The binder, an antibody Fv, covers a charged helical face of a helix-turn-helix domain-containing protein from Pseudomonadaceae, along with a neighboring hydrophobic patch and part of the N-terminal tail.

Target sequence: METTKSDSDLCREALEKVLELCKGSQSELARRIGGTVKQPHVWKWLRAGRVPVERVHAVSRAVDGAVLPHELRPDLPELFPAPDVVSAAAGKLVASGGSAVAKAA

Starting design: VH: EVQLVQSGAEVKKPGASVKVSCKASGYNSDFFRIHWVRQAPGQGLEWIGGINPFWGETKYRRKFQGRVTMTADTSTSTVYMELSSLRSEDTAVYYCTRLVFGGRDWYLAYWGQGTLVTVSS VL: DVQVTQSPSSLSASVGDRVTITCRSSQSLYYGGYYYSLSWYLHKPGKAPQLLIYGVSNRASGVPDRFSGSGSGTDFTLTISSLQPEDFATYYCLQTTYSSGTFGQGTKVEIK

Backbone model:
């Protein structure tokens, strides 16, 4: 029974999806992102309950787009707008801001 | 391999409480979400609620709100479900199950073996 | 609240038969700004439920290819293309989110 979710709840859920795709490993996510990102940075994001703005695209790429930028930060739709149904054809389902269609036929 | 092992069967009287444990092993994860599902005799599967121990977040089906409490001990990878004010209709097999995300969907991939709770006078 | 209805409640079939079970939700998988996932489970007495299909149509690891799922909108089906002796069980669909779930009432598949 889901009647309302806050943006804070959605940000946490998206980060959990990312961690599930990394088999629950914060170190694996950090490794996929690369650069200066290490496990303690991921821990900080988990405590904050969201991915920092500057890391959103890198996190989405780390899971091959299975969690999209607008899904990681639904609180920031001007920075990370949801794609329409056609734009999502190469990926999976569009998040809450768009149509829930896995792929165009 | 992920495994969920539950505590043993319980026999309780009406009005009592029961606390069922669910220990996760084989995890390569710093966090997880566990749901609880039951099946009363002759009935189908019924979702009770869930817990994410990392955030301390719980959600319960409205019918169980006020009677169910879910808690966790992350140091032992164990989740607990406590159901109070037991009635005969609470007689059921109780399952813990782990929520998994893949292919852009949530689903219940791993299940405990079940715990029979019998409520009888 | 989402309501999920399975049909039929039970059926009798022989080994080798094609079996189709339907699941109807009171609302589409995308409703009121929320996305819902749909999955199918097999349940035998004395055993834990077993995942068969997730995301409407994706077979779980180790599930034989005689099991398939399909559907859209509010109507979903599980098909067993050629029933085997081990397939006699009760089948459930589940509509779920991260924090909640609603099972269908189940379909018991019995040997004829």

Every structure and outcome described here is computed, and none has been measured. Binder residues are marked HC (heavy chain) or LC (light chain), and unmarked residues belong to the target. Numbering is sequential along each chain.

At the start, HC N52 and LC Y98 hydrogen-bond to E16, HC W106 hydrogen-bonds to E13, and HC R98 pairs with E20. HC F31, HC F54, HC W55 and HC F101 lie against target leucines and their neighbors. Each step mutates the current lead, the best design so far.

Step 1, HC W55Q + HC W106D + LC Y30F, gives a far poorer predicted binder. Before the change, HC W55 covers R12, L46 and G49, HC W106 lies against E13 and K17, and LC Y30 only grazes the target. The variant cannot be placed reliably. Losing both indole rings is a plausible cause, though the mutations are not tested separately.

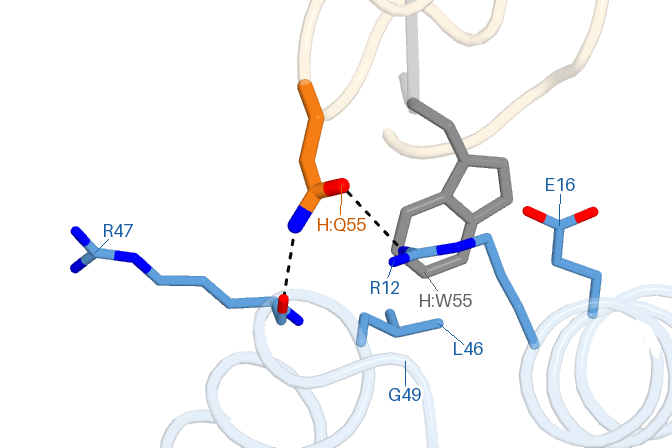
HC W55Q near R12, L46 and G49, with the old side chain gray, the new one orange and target residues blue. Throughout, dashed lines are the polar contacts of just the one model drawn; the text follows the consensus of the predictions, so the two can differ.

With HC F54T + LC S100L in step 2, predicted affinity is much lower. HC F54 rests on W43 and L46, whereas threonine hardly reaches L46, and the binder shifts. LC position 100 only brushes E2 in either form, so uncovering the hydrophobic patch is the likelier problem.

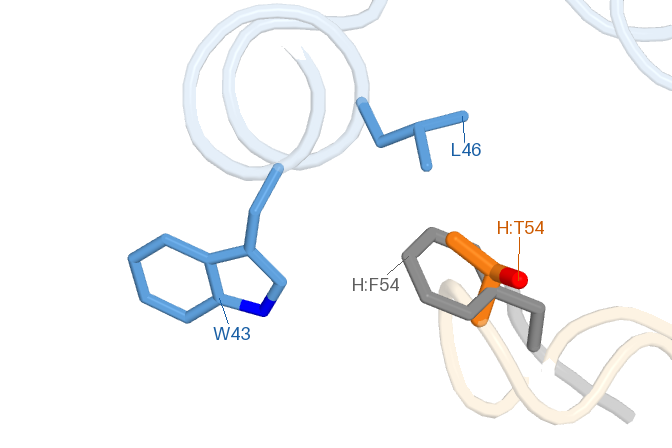
HC F54T beside W43 and L46.

Step 3, LC Y34R + LC Y35N, is predicted to boost binding and becomes the current lead. In CDR-L1, arginine gives up the tyrosine's contacts with T4 and K5, while the previously unengaged LC position 35 now meets K92 and hydrogen-bonds to the L93 backbone. The binder also moves, bringing HC F31 onto L46 and HC F32 onto E16 and L19. Either mutation could account for the gain.

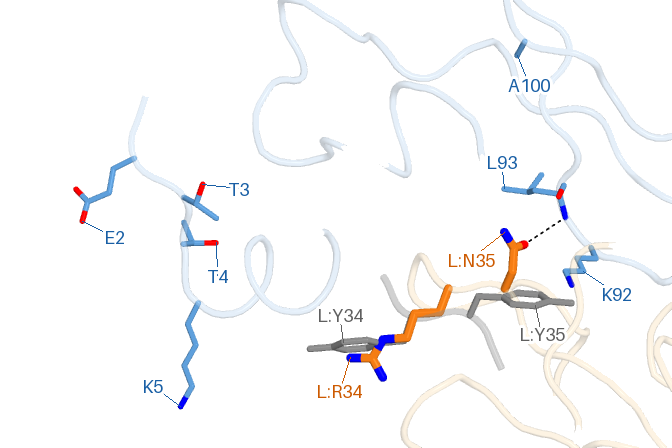
LC Y34R + LC Y35N with T4, K5, K92 and L93.

HC R98Y, step 4, is predicted to diminish binding sharply. The arginine at the base of CDR-H3 forms a salt bridge with E20, and the neutral tyrosine finds no lasting partner. New salt bridges elsewhere, to E16 and R12, do not compensate, which suggests that pairing with E20 is especially valuable.

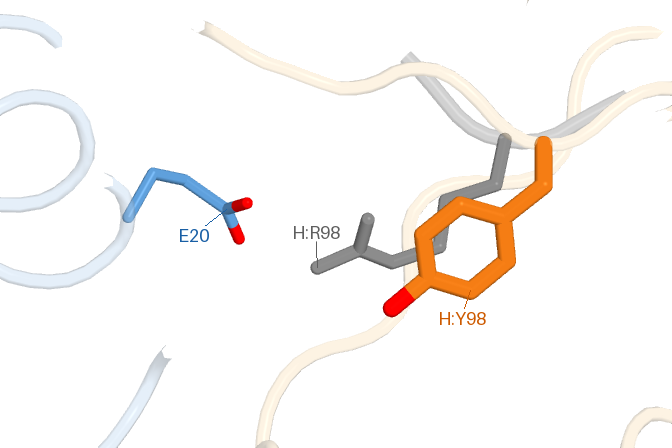
HC R98Y next to E20.

In step 5, HC F32Y + HC W106H + LC Y98K makes a much poorer predicted binder. In the lead, HC F32 touches E16, L19, E20 and G24, while HC W106 and LC Y98 lie over E13 and E16 and hydrogen-bond there. No trustworthy arrangement emerges for the variant, so disrupted packing along the helix is only an inference.

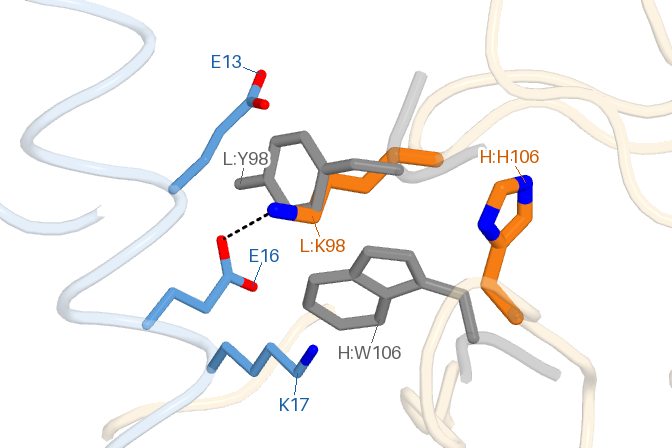
LC Y98K + HC W106H with E13, E16 and K17.

Predicted affinity is far lower after step 6, HC F31L + LC Y36Q. HC F31 leans on W43 and L46, but leucine settles on E16 and L19 instead. LC Q36 loses a faint contact with K92, and the shifted binder puts LC D1 near the like-charged E2. Withdrawing a ring from the hydrophobic patch may again be the cost.

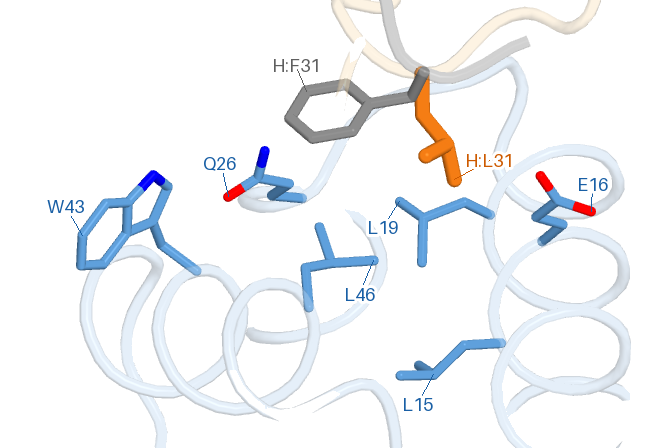
HC F31L among E16, L19, W43 and L46.

Step 7, HC F54V + HC G103E + LC N35D, is predicted to diminish binding greatly. It removes the ring on W43, L46 and R47, puts a charge where glycine skims L21, and makes the residue by K92 and L93 acidic. The modelled complex is too uncertain to show which matters most.

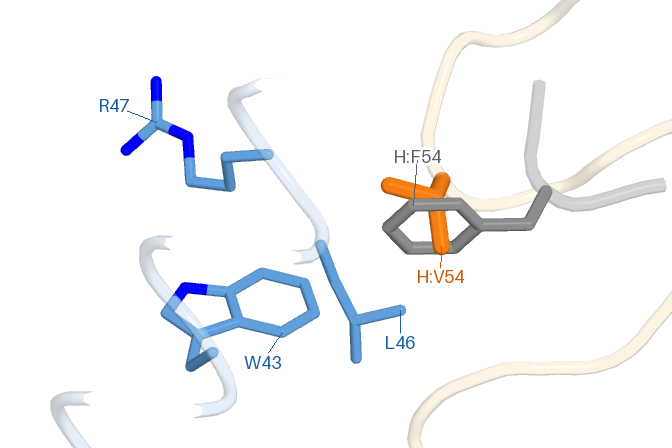
HC F54V with W43, L46 and R47.

HC N52R alone, in step 8, yields a poorer predicted binder. Asparagine hydrogen-bonds to E16. Arginine forms salt bridges with D9 and E16, but also approaches the positive R12, and HC F32 leaves the helix as the binder moves. Repulsion and extra bulk may outweigh the new charge pairs.

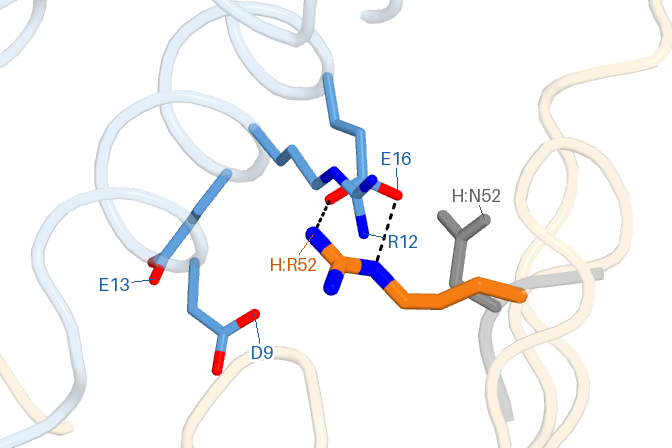
HC N52R near D9, R12 and E16.

For step 9, LC Y98V, predicted affinity is higher, and the mutation joins the current lead. Valine in CDR-L3 still sits against E13 and E16 without the tyrosine's hydrogen bond. HC D30 gains backbone hydrogen bonds at G24 and Q26 while HC F32 loses its helix contacts. The smaller side chain perhaps lets CDR-H1 settle against that turn.

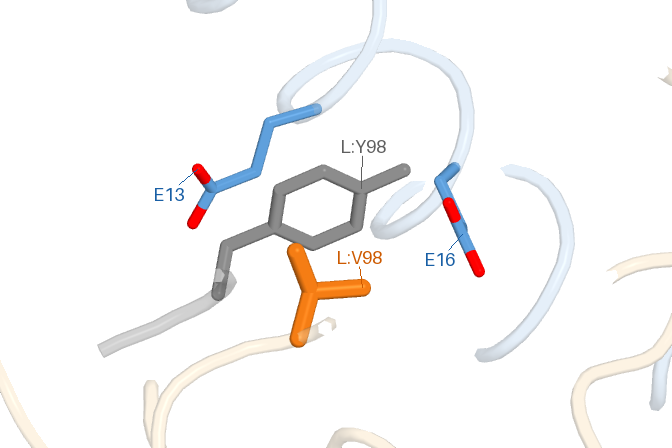
LC Y98V beside E13 and E16.

Step 10, HC R104G + LC S28R, leaves predicted affinity about level and is not kept. Glycine gives up the salt bridge to E71 and the hydrogen bond to the A66 backbone, and LC position 28 has no steady partner either way. The HC R104 contacts therefore seem dispensable, unlike the pairing at E20.

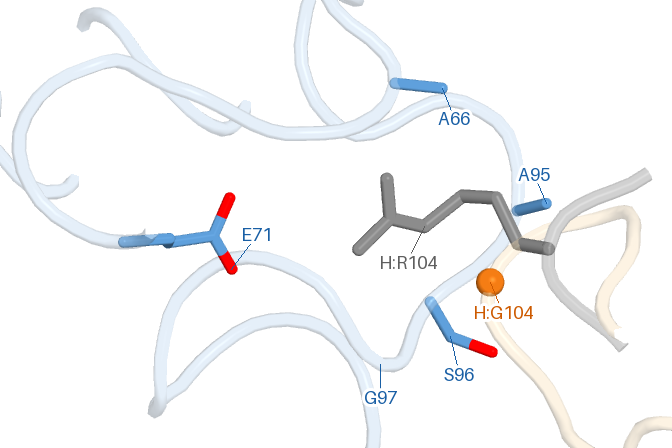
HC R104G with A66 and E71.

A poorer predicted binder comes from step 11, HC N28H + HC F101M. Histidine loses a marginal contact with S25, and methionine still covers K17 and L21, but the binder shifts and HC D30 lets go of G24 and Q26. Either a flexible chain replacing a rigid ring or the change within CDR-H1 could be responsible.

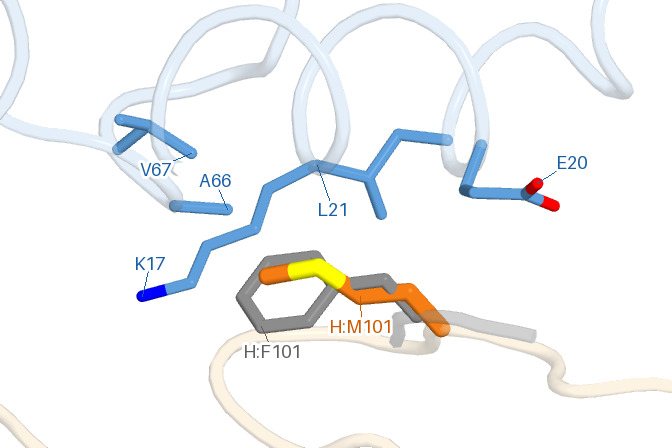
HC F101M near K17, E20 and L21.

In step 12, HC D30H + HC N52Y + HC F101Y, predicted affinity is much lower. Histidine abandons G24 and Q26, and HC F31 also loses its backbone bond to G24. HC Y52 touches E16 without hydrogen-bonding, while HC Y101 keeps K17 and L21 and adds E20. The lost hydrogen bonds look like the main cost.

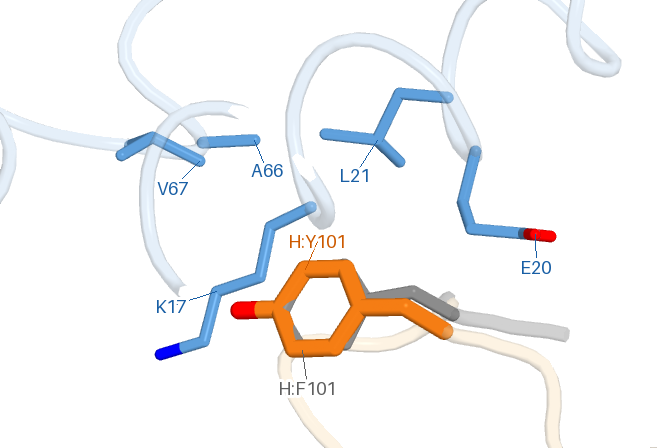
HC F101Y with K17, E20 and L21.

Step 13, HC D105N + LC G33N + LC T97D, produces a better predicted binder, and all three mutations enter the current lead. None of the old residues holds the target steadily. Now LC N33 lies against T4 and K5 and hydrogen-bonds to the K5 backbone, and LC D97 forms a salt bridge with K5. This grip on the tail probably helps, though HC N105, still without a partner, could contribute indirectly.

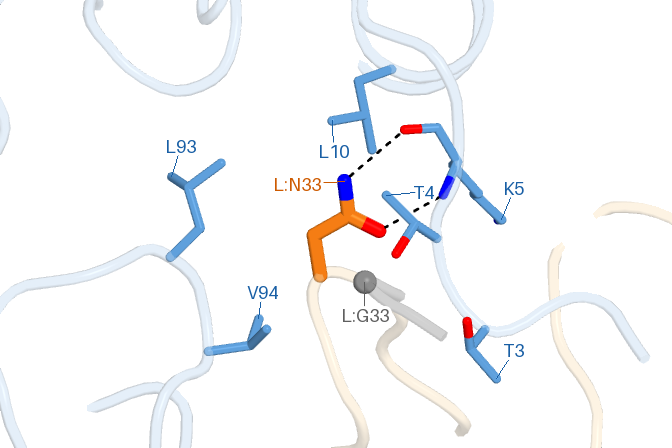
LC G33N beside T3, T4 and K5.

With HC F101Y + LC N33G + LC R34Y in step 14, predicted binding is essentially unchanged, so the lead stays. Glycine drops the contacts with T4 and K5, but LC Y34 spreads over E2, T3 and K5, where arginine meets only K5, and may compensate. HC Y101 again adds E20, and its apparent tolerance here points to the other mutations in step 12.

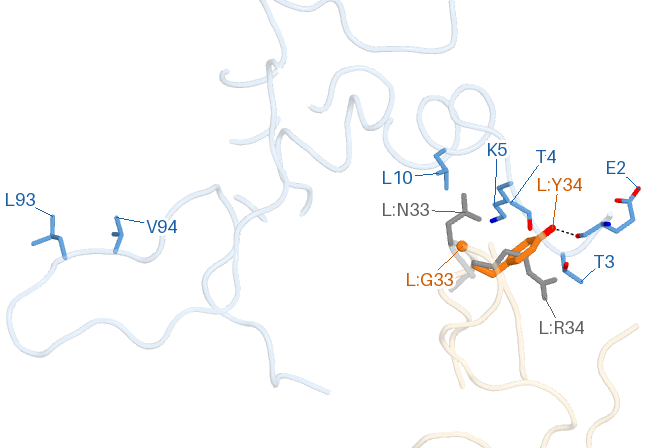
LC R34Y + LC N33G with E2, T3, T4 and K5.

Step 15, HC R98E + HC L99F + LC N33R, is predicted to diminish binding severely. Glutamate replaces the partner of E20, phenylalanine enlarges a residue that just reaches E20, and arginine replaces the asparagine at K5. The variant has no dependable placement, but like-charge repulsion at E20 and K5 is a reasonable guess.

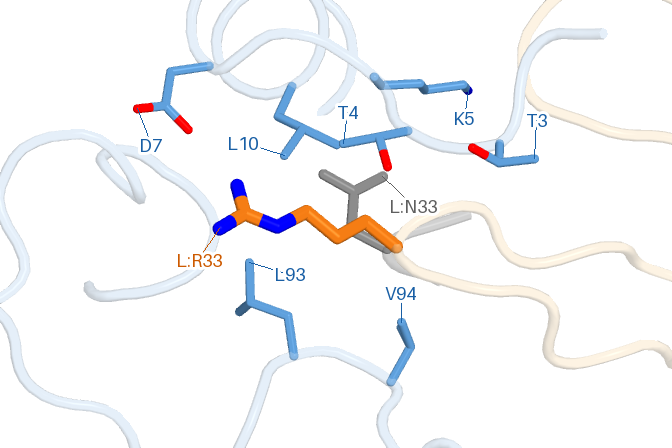
LC N33R, overlaid on the earlier design's pose, near T4, K5 and D7.

Predicted affinity is lower for step 16, HC N52Y + HC W106D + LC N35M. Tyrosine again forfeits the hydrogen bond to E16, and aspartate keeps none of the tryptophan's contacts with E13, E16 and K17. LC N35 has no steady partner in this lead, and methionine only grazes K17. The binder shifts, bringing HC E57 near the like-charged E13. A weaker hold on the acidic helix is the likely explanation.

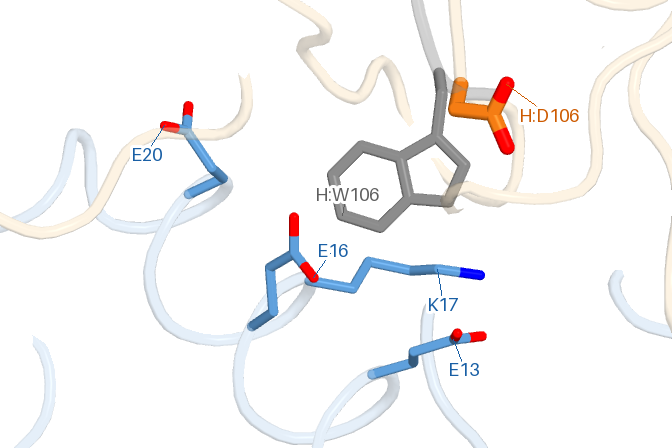
HC W106D among E13, E16, K17 and E20.

The best design overall is the lead from step 13, a far better predicted binder than the start, with a confidently modelled interface. It carries HC D105N + LC G33N + LC Y34R + LC Y35N + LC T97D + LC Y98V.

Final design: VH: EVQLVQSGAEVKKPGASVKVSCKASGYNSDFFRIHWVRQAPGQGLEWIGGINPFWGETKYRRKFQGRVTMTADTSTSTVYMELSSLRSEDTAVYYCTRLVFGGRNWYLAYWGQGTLVTVSS VL: DVQVTQSPSSLSASVGDRVTITCRSSQSLYYGNRNYSLSWYLHKPGKAPQLLIYGVSNRASGVPDRFSGSGSGTDFTLTISSLQPEDFATYYCLQTDVSSGTFGQGTKVEIK

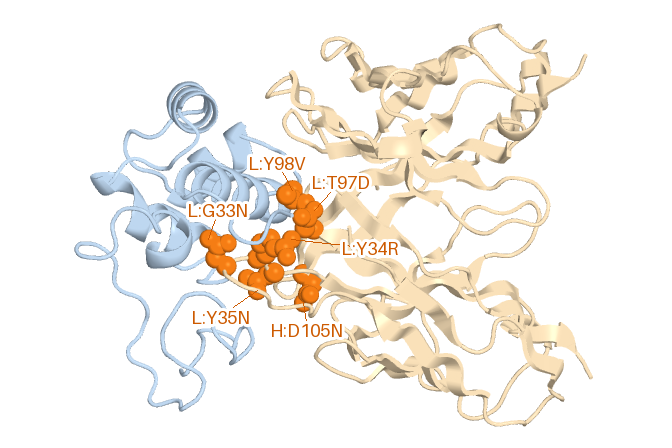
The whole final complex, with the target pale blue, the binder pale orange and side chains that differ from the start as orange spheres.

On the acidic helix, the predictions favor arginine at HC 98 for E20 and a compact hydrogen-bonding asparagine at HC 52 for E16. At LC 98, a small hydrophobic valine is preferred to tyrosine. Single mutations support each of these choices.

Evidence from combined mutations favors aromatic rings at HC 31, HC 54 and HC 55 around L19, W43 and L46, tryptophan at HC 106 by E13 and K17, and phenylalanine or tyrosine at HC 101 over L21. It also favors keeping HC D30 against the G24–Q26 backbone and meeting K5 with an amide at LC 33 and an acid at LC 97. HC R104 appears replaceable. The changes to avoid, by these predictions, are shrinking the heavy-chain aromatics, adding bulk at HC 52, removing the positive partner of E20, and placing like charges beside the helix glutamates, R12 or K5.